Target: Probable nicotinate-nucleotide adenylyltransferase, from Actinomycetota
Target sequence: MGVKNSGSELGGPERGPVSYQSSLGCRNRFGVERVGRDSRGIGRPSRELEKFVLTGPEQGKCPAVDSADVSGRASNPRIGLFGGTFDPPHVGHLVTAVNVRHALGLDRVVLMVANVPWQKEGQRSITPASDRLAMVTAAVRGVPGLEVGTWEIEHGGPSYTADTLAALKVANPDAEFFTIVGDDAAAGLETWERFEDVVNLSRIVVVDRPGAPVELPSGIDWLRVEVPRLEVSSTDLRARFRDGRPLDYLVTDSVLAVIRERGLYASEGVR
Starting design: SREELRKAFRETAKQMRKLYRKYEAEGSLTEEEEAEFERLEEEFERLGQELNGVSPRNSIDFIQGINDW

Co-folded model of the target and the binder:
């Protein structure tokens, strides 16, 4: 009761920043841009999350149904947080997001693009955040319930899930968050920065491989979801790009178009 | 034991985060610190393999809590 109301001291309840929206172009307070057929498509995140939300071309708020959902009834938003570098995003990511959303009845899954400010000498260059954001934006375009998240890029510095959840919870005090992780990440969750905050602010969703669940630490209330097993990884895809192997059906056509348009993952020596 | 392996895994991650935070604060690491980070990464990957049957794919993403798919 008081916790639901008092946790949102930023301009009181989210009444102030939430503008009235039509039923087709809803925005939310995660810094997520809705990318429809005529959205910006390959935009880069603005420098201020609030300016994106406030200066977007949208007008009006979500329809009254969405406003009623903010009222905290049984429709408290159920939101998956799927953090990643997405370099590039691929069908393994999308299949996971879609299937987790379905299995847990989530309202949406936010593919949160990580900010990666540091790379040790000798490691590959991480694709610039604006390019990764453009690829994820293209990947989720037209997919019901999938959205791109910009908060970590806009926040700057190293991305820590504990910080992201803290900020998202402040902005959305009535939302239930579901942190989506692969089985290898889940096995080492206790090594995460402030992992206690991660487990206190969200439910942890472990994406299992069929028939071979990973042994997980006790003491955490895991939600295990089985998804179709796809042996696709961004590391392997970058290698395929370097040696000229095709990416068809491993990434979406829209992501492949962004890669080609921007000249991403071209052979070594590009610079 | 498995408990000892998990403790070592967490401790290795803690040491890696310490160096990562220093890099964040100072913008660089010394050659010795870079070598130590590399050694810690190798140990982290080894412990992950022994505990879970798979190595973490990106140790920096892992200590940040980012999926490494």
């Amino acid at each position: 009761m008081g916790v639901k109301n008092s946790g949102s001291e930023l301009g009181g309840p989210e009444r102030g920043p939430v503008s009235y929206q039509s039923s087709l172009g809803c925005r939310n307070r995660f810094g997520v841009e809705r990318v429809g057929r005529d959205s910006r498509g390959i935009g880069r995140p603005s420098r201020e999350l609030e300016k994106f939300v406030l200066t977007g071309p949208e007008q009006g708020k979500c329809p009254a149904v969405d406003s009623a959902d903010v009222s905290g009834r049984a429709s408290n938003p159920r939101i998956g947080l799927f953090g990643g570098t997405f370099d590039p995003p691929h069908v393994g990511h999308l299949v996971t997001a879609v299937n987790v959303r379905h299995a847990l009845g989530l309202d949406r899954v936010v593919l949160m693009v990580a900010n990666v400010p540091w790379q040790k000498e000798g490691q590959r260059s991480i694709t610039p955040a604006s390019d990764r954001l453009a690829m994820v934006t293209a990947a989720v375009r037209g997919v019901p319930g999938l959205e791109v998240g910009t908060w970590e890029i806009e926040h700057g510095g190293p991305s820590y899930t504990a910080d992201t959840l803290a900020a998202l919870k402040v902005a959305n005090p009535d939302a239930e968050f579901f942190t989506i992780v692969g089985d290898d990440a889940a096995a080492g969750l206790e090594t995460w920065e402030r992992f206690e905050d991660v487990v206190n602010l969200s439910r942890i969703v472990v994406v299992d491989r069929p028939g071979a669940p990973v042994e997980l630490p006790s003491g955490i209330d895991w939600l295990r979801v089985e998804v179709p097993r796809l042996e696709v990884s961004s590391t392997d895809l970058r290698a395929r790009f370097r040696d000229g192997r095709p990416l068809d059906y491993l990434v979406t056509d829209s992501v492949l178009a962004v890669i080609r348009e921007r000249g991403l993952y071209a052979s070594e020596g590009v610079r | 034991s498995r408990e000892e392996l998990r403790k070592a895994f967490r401790e290795t991650a803690k040491q890696m985060r310490k160096l990562y935070r220093k890099y964040e604060a100072e913008g660089s690491l010394t050659e010795e610190e870079e070598a130590e980070f590399e050694r810690l990464e190798e140990e982290f990957e080894r412990l992950g393999q022994e505990l879970n049957g798979v190595s973490p794919r990106n140790s920096i993403d892992f200590i940040q809590g980012i999926n490494d798919w």

Structures and binding outcomes alike were computed here, not measured: the binding labels come from how well predicted interfaces scored.

## Trial 1: E24F/E38G

Carrying E24F/E38G, the complex with the target was predicted to be more stable than the incumbent, at this point the starting design. Both substitutions were carried forward. Position 24 is on the binder's helix 1, where E24 had rested against the target's P158. F24 covered P158 and P117 together. An aromatic ring probably suits a pair of prolines better than a charged carboxylate does. Position 38, on helix 2, had no steady target contact before or after, so the contacts say nothing about G38, and the trial did not separate the two changes.

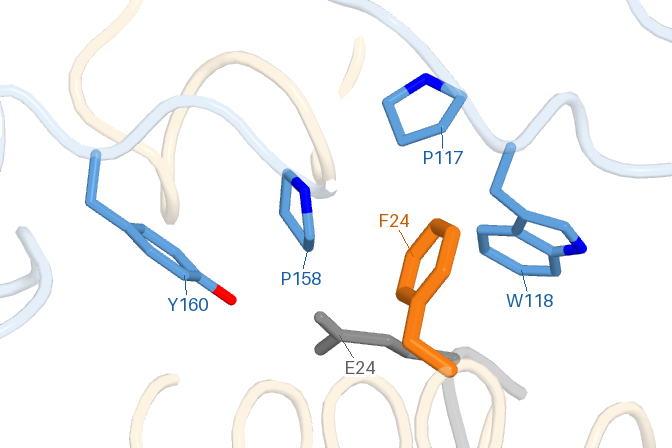
Close-up of E24F, with the old side chain gray, the new one orange and the target's P117, W118, P158 and Y160 blue. Here and below, any dashes link polar atoms that lie close in one sampled model; the discussion ignores those that don't recur across predictions.

## Trial 2: N52H/N58A/F62N

With the incumbent as the baseline, N52H/N58A/F62N was predicted to keep affinity for the target about level, and the incumbent stayed. On helix 3, F62 had lain against the target's D184, A185 and G188. N62 lost all of that and kept only its backbone hydrogen bond to W192. On helix 2, H52 still touched A187, added P217, and hydrogen-bonded to the backbones of A187 and E215. N58, in a loop, had only a marginal contact with Q123, which A58 gave up. The modelled pose also moved: binder F9 reached E190 and N67 reached F82, while W69 left V181. Gains and losses may have offset each other, but the trial could not show which mattered.

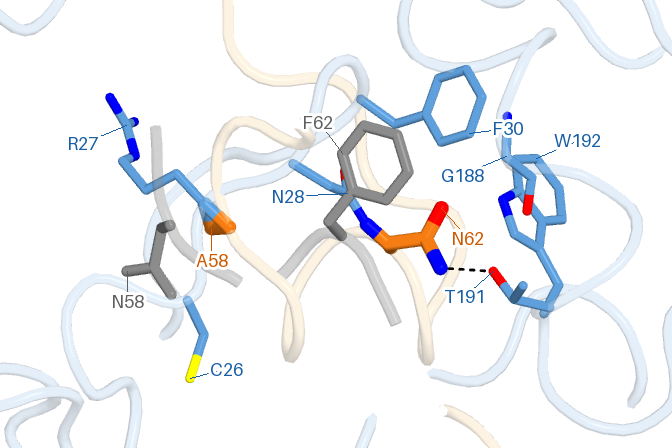
Close-up of F62N and N58A, with the target's C26, R27, N28, F30, G188, T191 and W192 drawn.

## Trial 3: N52H

N52H was computed alone against the incumbent, and the outcome was roughly flat for predicted binding. It was not carried forward. N52 had only rested against the target's A187. H52 kept that contact and added side-chain hydrogen bonds to the backbones of A187 and E215. Histidine's polar ring can make such bonds, yet they brought no clear predicted gain, and the contacts do not explain why.

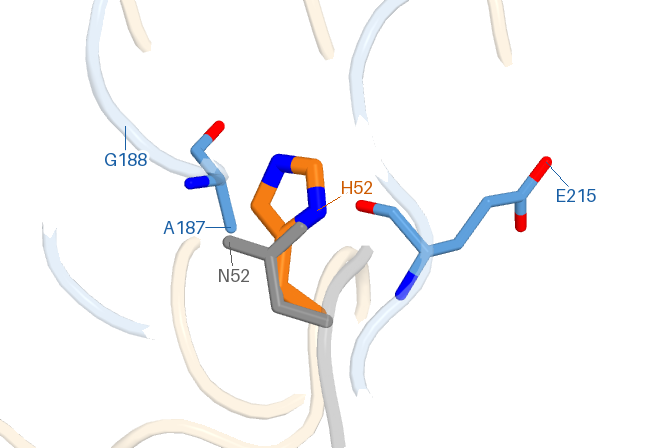
Close-up of N52H, with the target's A187, G188 and E215 drawn.

## Trial 4: F9W

What was modelled in this case was F9W, and it appeared to enhance predicted binding to the target, so W9 joined the incumbent. Position 9 is on helix 1, facing the target helix that contains A187 to T191. F9 had touched only T191, whereas W9 touched A187, G188 and T191. The likely reason is size, since tryptophan has more aromatic surface to lay over these small residues. With nothing else changed, the predicted gain belongs to this substitution.

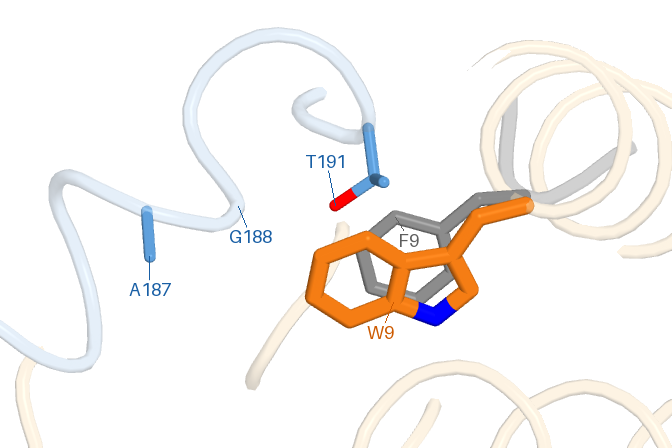
Close-up of F9W, with the target's A187, G188 and T191 drawn.

## Trial 5: R10S/Y20L/I66L

Grafting R10S/Y20L/I66L onto the incumbent was predicted to loosen its grip on the target, and the set was dropped. On helix 1, R10 had formed a salt bridge with the target's E190. S10 managed only a hydrogen bond to that residue's backbone. Y20, also on helix 1, had touched W118 and P158, and L20 kept W118 alone. In the C-terminal loop, L66 held the same A114 contact as I66. The modelled pose moved as well. Losing a positive charge opposite E190 is a plausible cause, but the three changes were never separated.

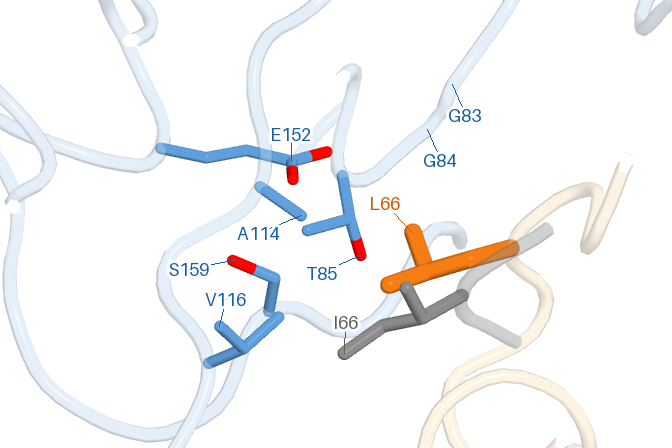
Close-up of I66L, with the target's G83, G84, T85, A114, V116, E152 and S159 drawn.

## Trial 6: Y23F

On the matter of Y23F, predicted binding was more or less unaffected, and Y23 stayed in the incumbent. This helix 1 residue lay against the target's W118, and F23 did the same. The two side chains differ only by a hydroxyl, so the aromatic ring probably supplies most of what this position offers.

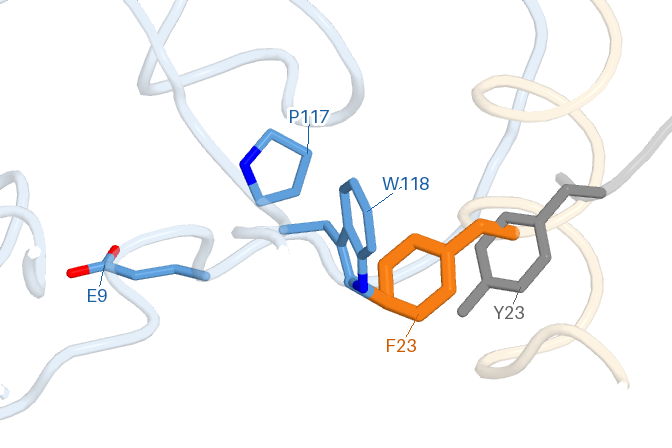
Close-up of Y23F, with the target's E9, P117 and W118 drawn.

## Trial 7: F62H

Carrying F62H, the complex with the target was predicted to be more stable than the incumbent, and H62 was carried forward. F62 had rested against the target's A185 and G188, with its backbone hydrogen-bonded to W192. H62 kept all of this, touched W192 as well, and added side-chain hydrogen bonds to T191 and to the backbone of G188. Elsewhere, N52 lost its contact with A187. Histidine is both aromatic and polar, so it could keep the packing while adding hydrogen bonds, which may account for the predicted gain.

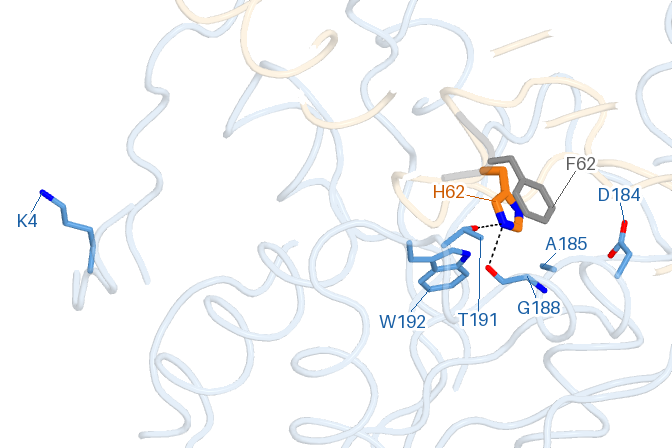
Close-up of F62H, with the target's K4, D184, A185, G188, T191 and W192 drawn.

## Trial 8: R2E/N58A

With the incumbent as the baseline, R2E/N58A was predicted to lower affinity for the target by a large margin, and neither change was kept. R2, near the start of helix 1, had formed a salt bridge with the target's E215, while E2 had no steady contact. N58 had only grazed Q123, and A58 did not touch the target. The modelled pose moved, and along helix 1 W9 lost A187 (though it gained E190), R17 lost W192 and Y20 lost Y160. Swapping a positive charge for a negative one near E215 is the likelier cause, because N58A had also been part of the roughly neutral set in trial 2.

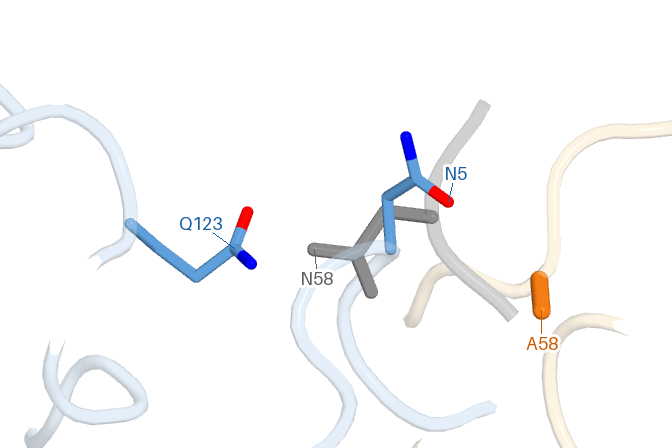
Close-up of N58A, with the target's N5 and Q123 drawn.

## Trial 9: R10Y/F24H/I66V

R10Y/F24H/I66V was computed against the incumbent, and the outcome was strongly negative for predicted binding. The incumbent stayed. Y10 touched the target's E190 and T191 but could not replace R10's salt bridge with E190. H24 kept P158 and gained G157, but lost P117. V66 still met G84 and A114 and added S159. Other contacts appeared: L29 with W118, F37 with K120, and D61 hydrogen-bonded to T85. Q64 lost a backbone hydrogen bond to T161. The missing charge pair at E190 may have weighed most, though the trial did not isolate it.

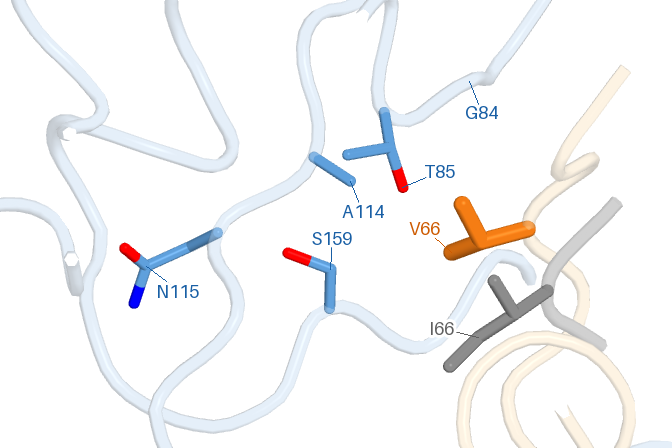
Close-up of I66V, with the target's G84, T85, A114, N115 and S159 drawn.

## Trial 10: R21D/F44Y/N52H

What was modelled in this case was R21D/F44Y/N52H, and it appeared to enhance predicted binding to the target, so all three were carried forward. On helix 1, R21 had formed a salt bridge with the target's E193, and D21 instead hydrogen-bonded to Y160. On helix 2, Y44 kept F44's contact with T191 and added a hydrogen bond to it. H52 rested against A187 and hydrogen-bonded to the backbone of E215, where N52 had made only marginal contacts. R17 moved from W192 to Y160, Y23 gained P117 and L29 gained W118, while Y20 lost Y160 and H62 lost its bond to the G188 backbone. The added polar contacts may have helped jointly. N52H alone had been roughly neutral in trial 3, on an earlier incumbent.

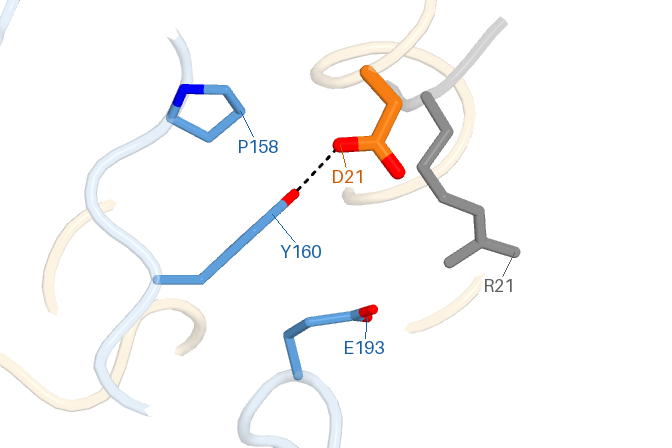
Close-up of R21D, with the target's P158, Y160 and E193 drawn.

## Trial 11: W9F/H52P/H62N

Grafting W9F/H52P/H62N onto the incumbent was predicted to loosen its grip on the target severely, and the set was dropped. F9 touched only the target's T191, giving up A187 and G188. P52 met E215 but lost A187 and the hydrogen bond to the E215 backbone. N62 lost D184 and A185, keeping only its backbone bond to W192. R6 gained E190, Y23 lost P117, and V54 exchanged V214 for A187. Proline also tends to disrupt helices, and position 52 is on helix 2. Any of the three could have contributed.

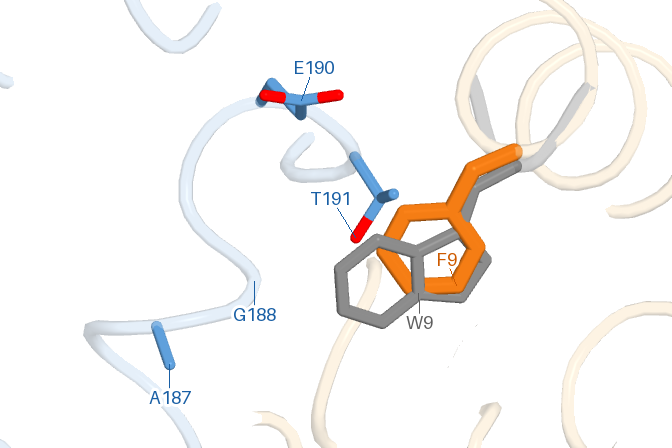
Close-up of W9F, with the target's A187, G188, E190 and T191 drawn.

## Trial 12: Y23I/N67Y

On the matter of Y23I/N67Y, predicted binding suffered, and the incumbent stayed. I23 kept the target's P117 but lost W118. In the C-terminal loop, the N67 side chain had hydrogen-bonded to the backbones of G83, I180 and G182. Y67 lost those bonds and lay against F82, V181 and G182 instead, with its own backbone still paired to G83. Y20, L29 and F37 all lost W118, though Y20 gained P117. Losing an aromatic ring beside W118 and an amide among backbone groups could each have hurt.

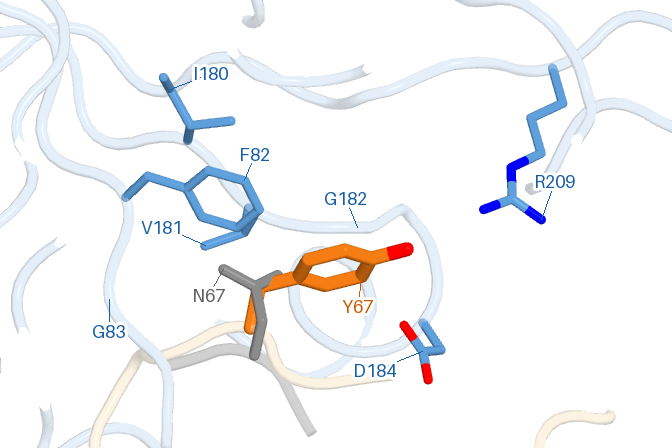
Close-up of N67Y, with the target's F82, G83, I180, V181, G182, D184 and R209 drawn.

## Trial 13: Q64Y

Carrying Q64Y, the complex with the target was predicted to be far less stable than the incumbent, and Q64 was retained. On helix 3, the Q64 side chain had hydrogen-bonded to the backbone of the target's S159 and rested against S159 and Y160, while its backbone paired with T161. Y64 kept Y160 and one backbone bond to T161, but lost the rest. Nearby, I66 exchanged G83 for A114, and W69 gained V207 but lost its backbone bond to H93. V54 lost V214. A bulky ring probably cannot stand in for glutamine's compact amide here.

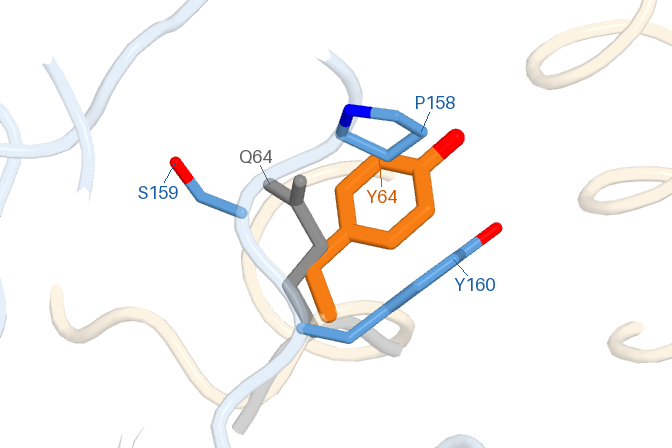
Close-up of Q64Y, with the target's P158, S159 and Y160 drawn.

## Trial 14: H62Y

With the incumbent as the baseline, H62Y was predicted to keep affinity for the target about level, so H62 stayed. Y62 held the same contacts with the target's D184 and A185 and the same backbone bond to W192, and its side chain added a hydrogen bond to D184. Both residues are aromatic and polar, which may be why they were nearly interchangeable.

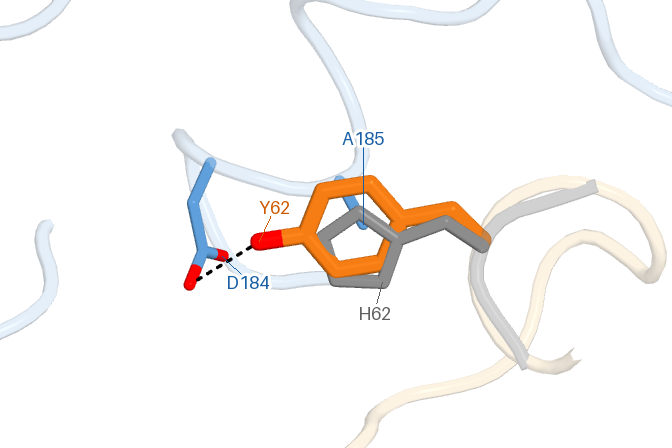
Close-up of H62Y, with the target's D184 and A185 drawn.

## Trial 15: V54R

V54R was computed against the incumbent, and the outcome was about flat for predicted binding. It was not carried forward. In the loop after helix 2, V54 had rested against the target's D184 and V214. R54 kept V214 and formed a salt bridge with D183. H52, meanwhile, gained V214 but lost its hydrogen bond to the E215 backbone. The new charge pair may have been offset by that loss.

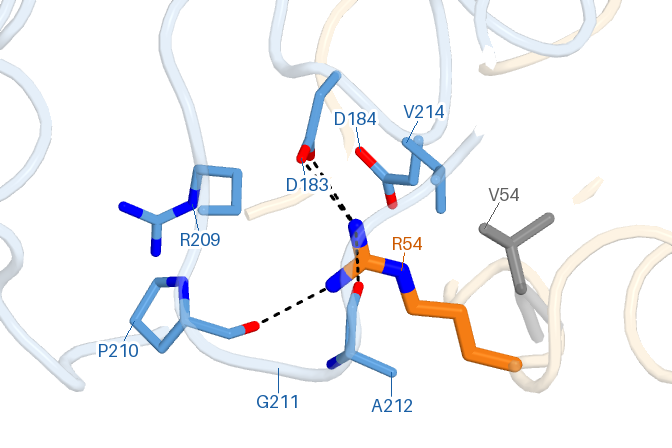
Close-up of V54R, with the target's D183, D184, R209, P210, G211, A212 and V214 drawn.

## Final design

The incumbent set in trial 10 remained the best, and its predicted binding was far stronger than the starting design's. It carries F9W, R21D, E24F, E38G, F44Y, N52H and F62H.

Final design: SREELRKAWRETAKQMRKLYDKYFAEGSLTEEEEAEFGRLEEEYERLGQELHGVSPRNSIDHIQGINDW

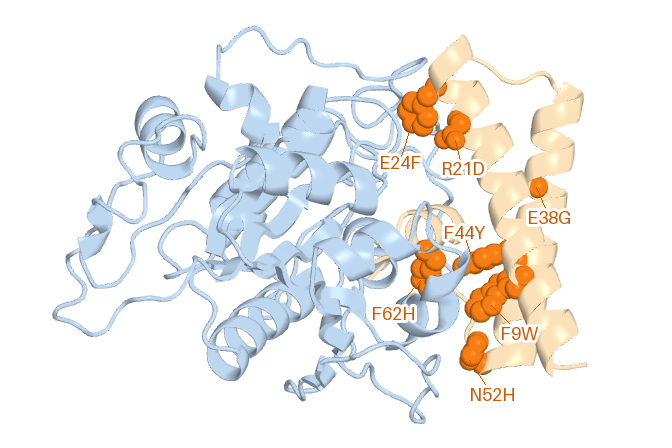
The whole final complex, with the target pale blue, the binder pale orange and the side chains that differ from the start as orange spheres.

## What this target wants from a binder

The predictions favor a large aromatic at binder position 9, over the target's A187, G188 and T191. Tryptophan beat phenylalanine when tested alone. Position 62 favors a side chain that is both aromatic and polar: histidine improved on phenylalanine, and tyrosine matched histidine. Asparagine there gave mixed results, always alongside other changes.

Around the target's P117, W118 and P158, the predictions favor aromatics at positions 20, 23 and 24. Only Y23F was tested alone, and it showed that the hydroxyl at 23 is dispensable. The evidence at 20 and 24 came from combined changes.

Charge should complement the target's acidic residues. Arginine at position 10 pairs with E190, and both sets that removed it were predicted to do worse. Placing a negative charge at position 2, near E215, also looks unwise, though that too was tested in company.

Q64 is best left alone, since its amide and backbone serve S159 and T161, and tyrosine there was strongly disfavored. N67 probably deserves the same care for its bonds to the backbones of G83, I180 and G182. Position 54 tolerated either valine or arginine. Histidine at 52 was neutral alone but part of a winning set with D21 and Y44, while proline there is a poor bet inside a helix.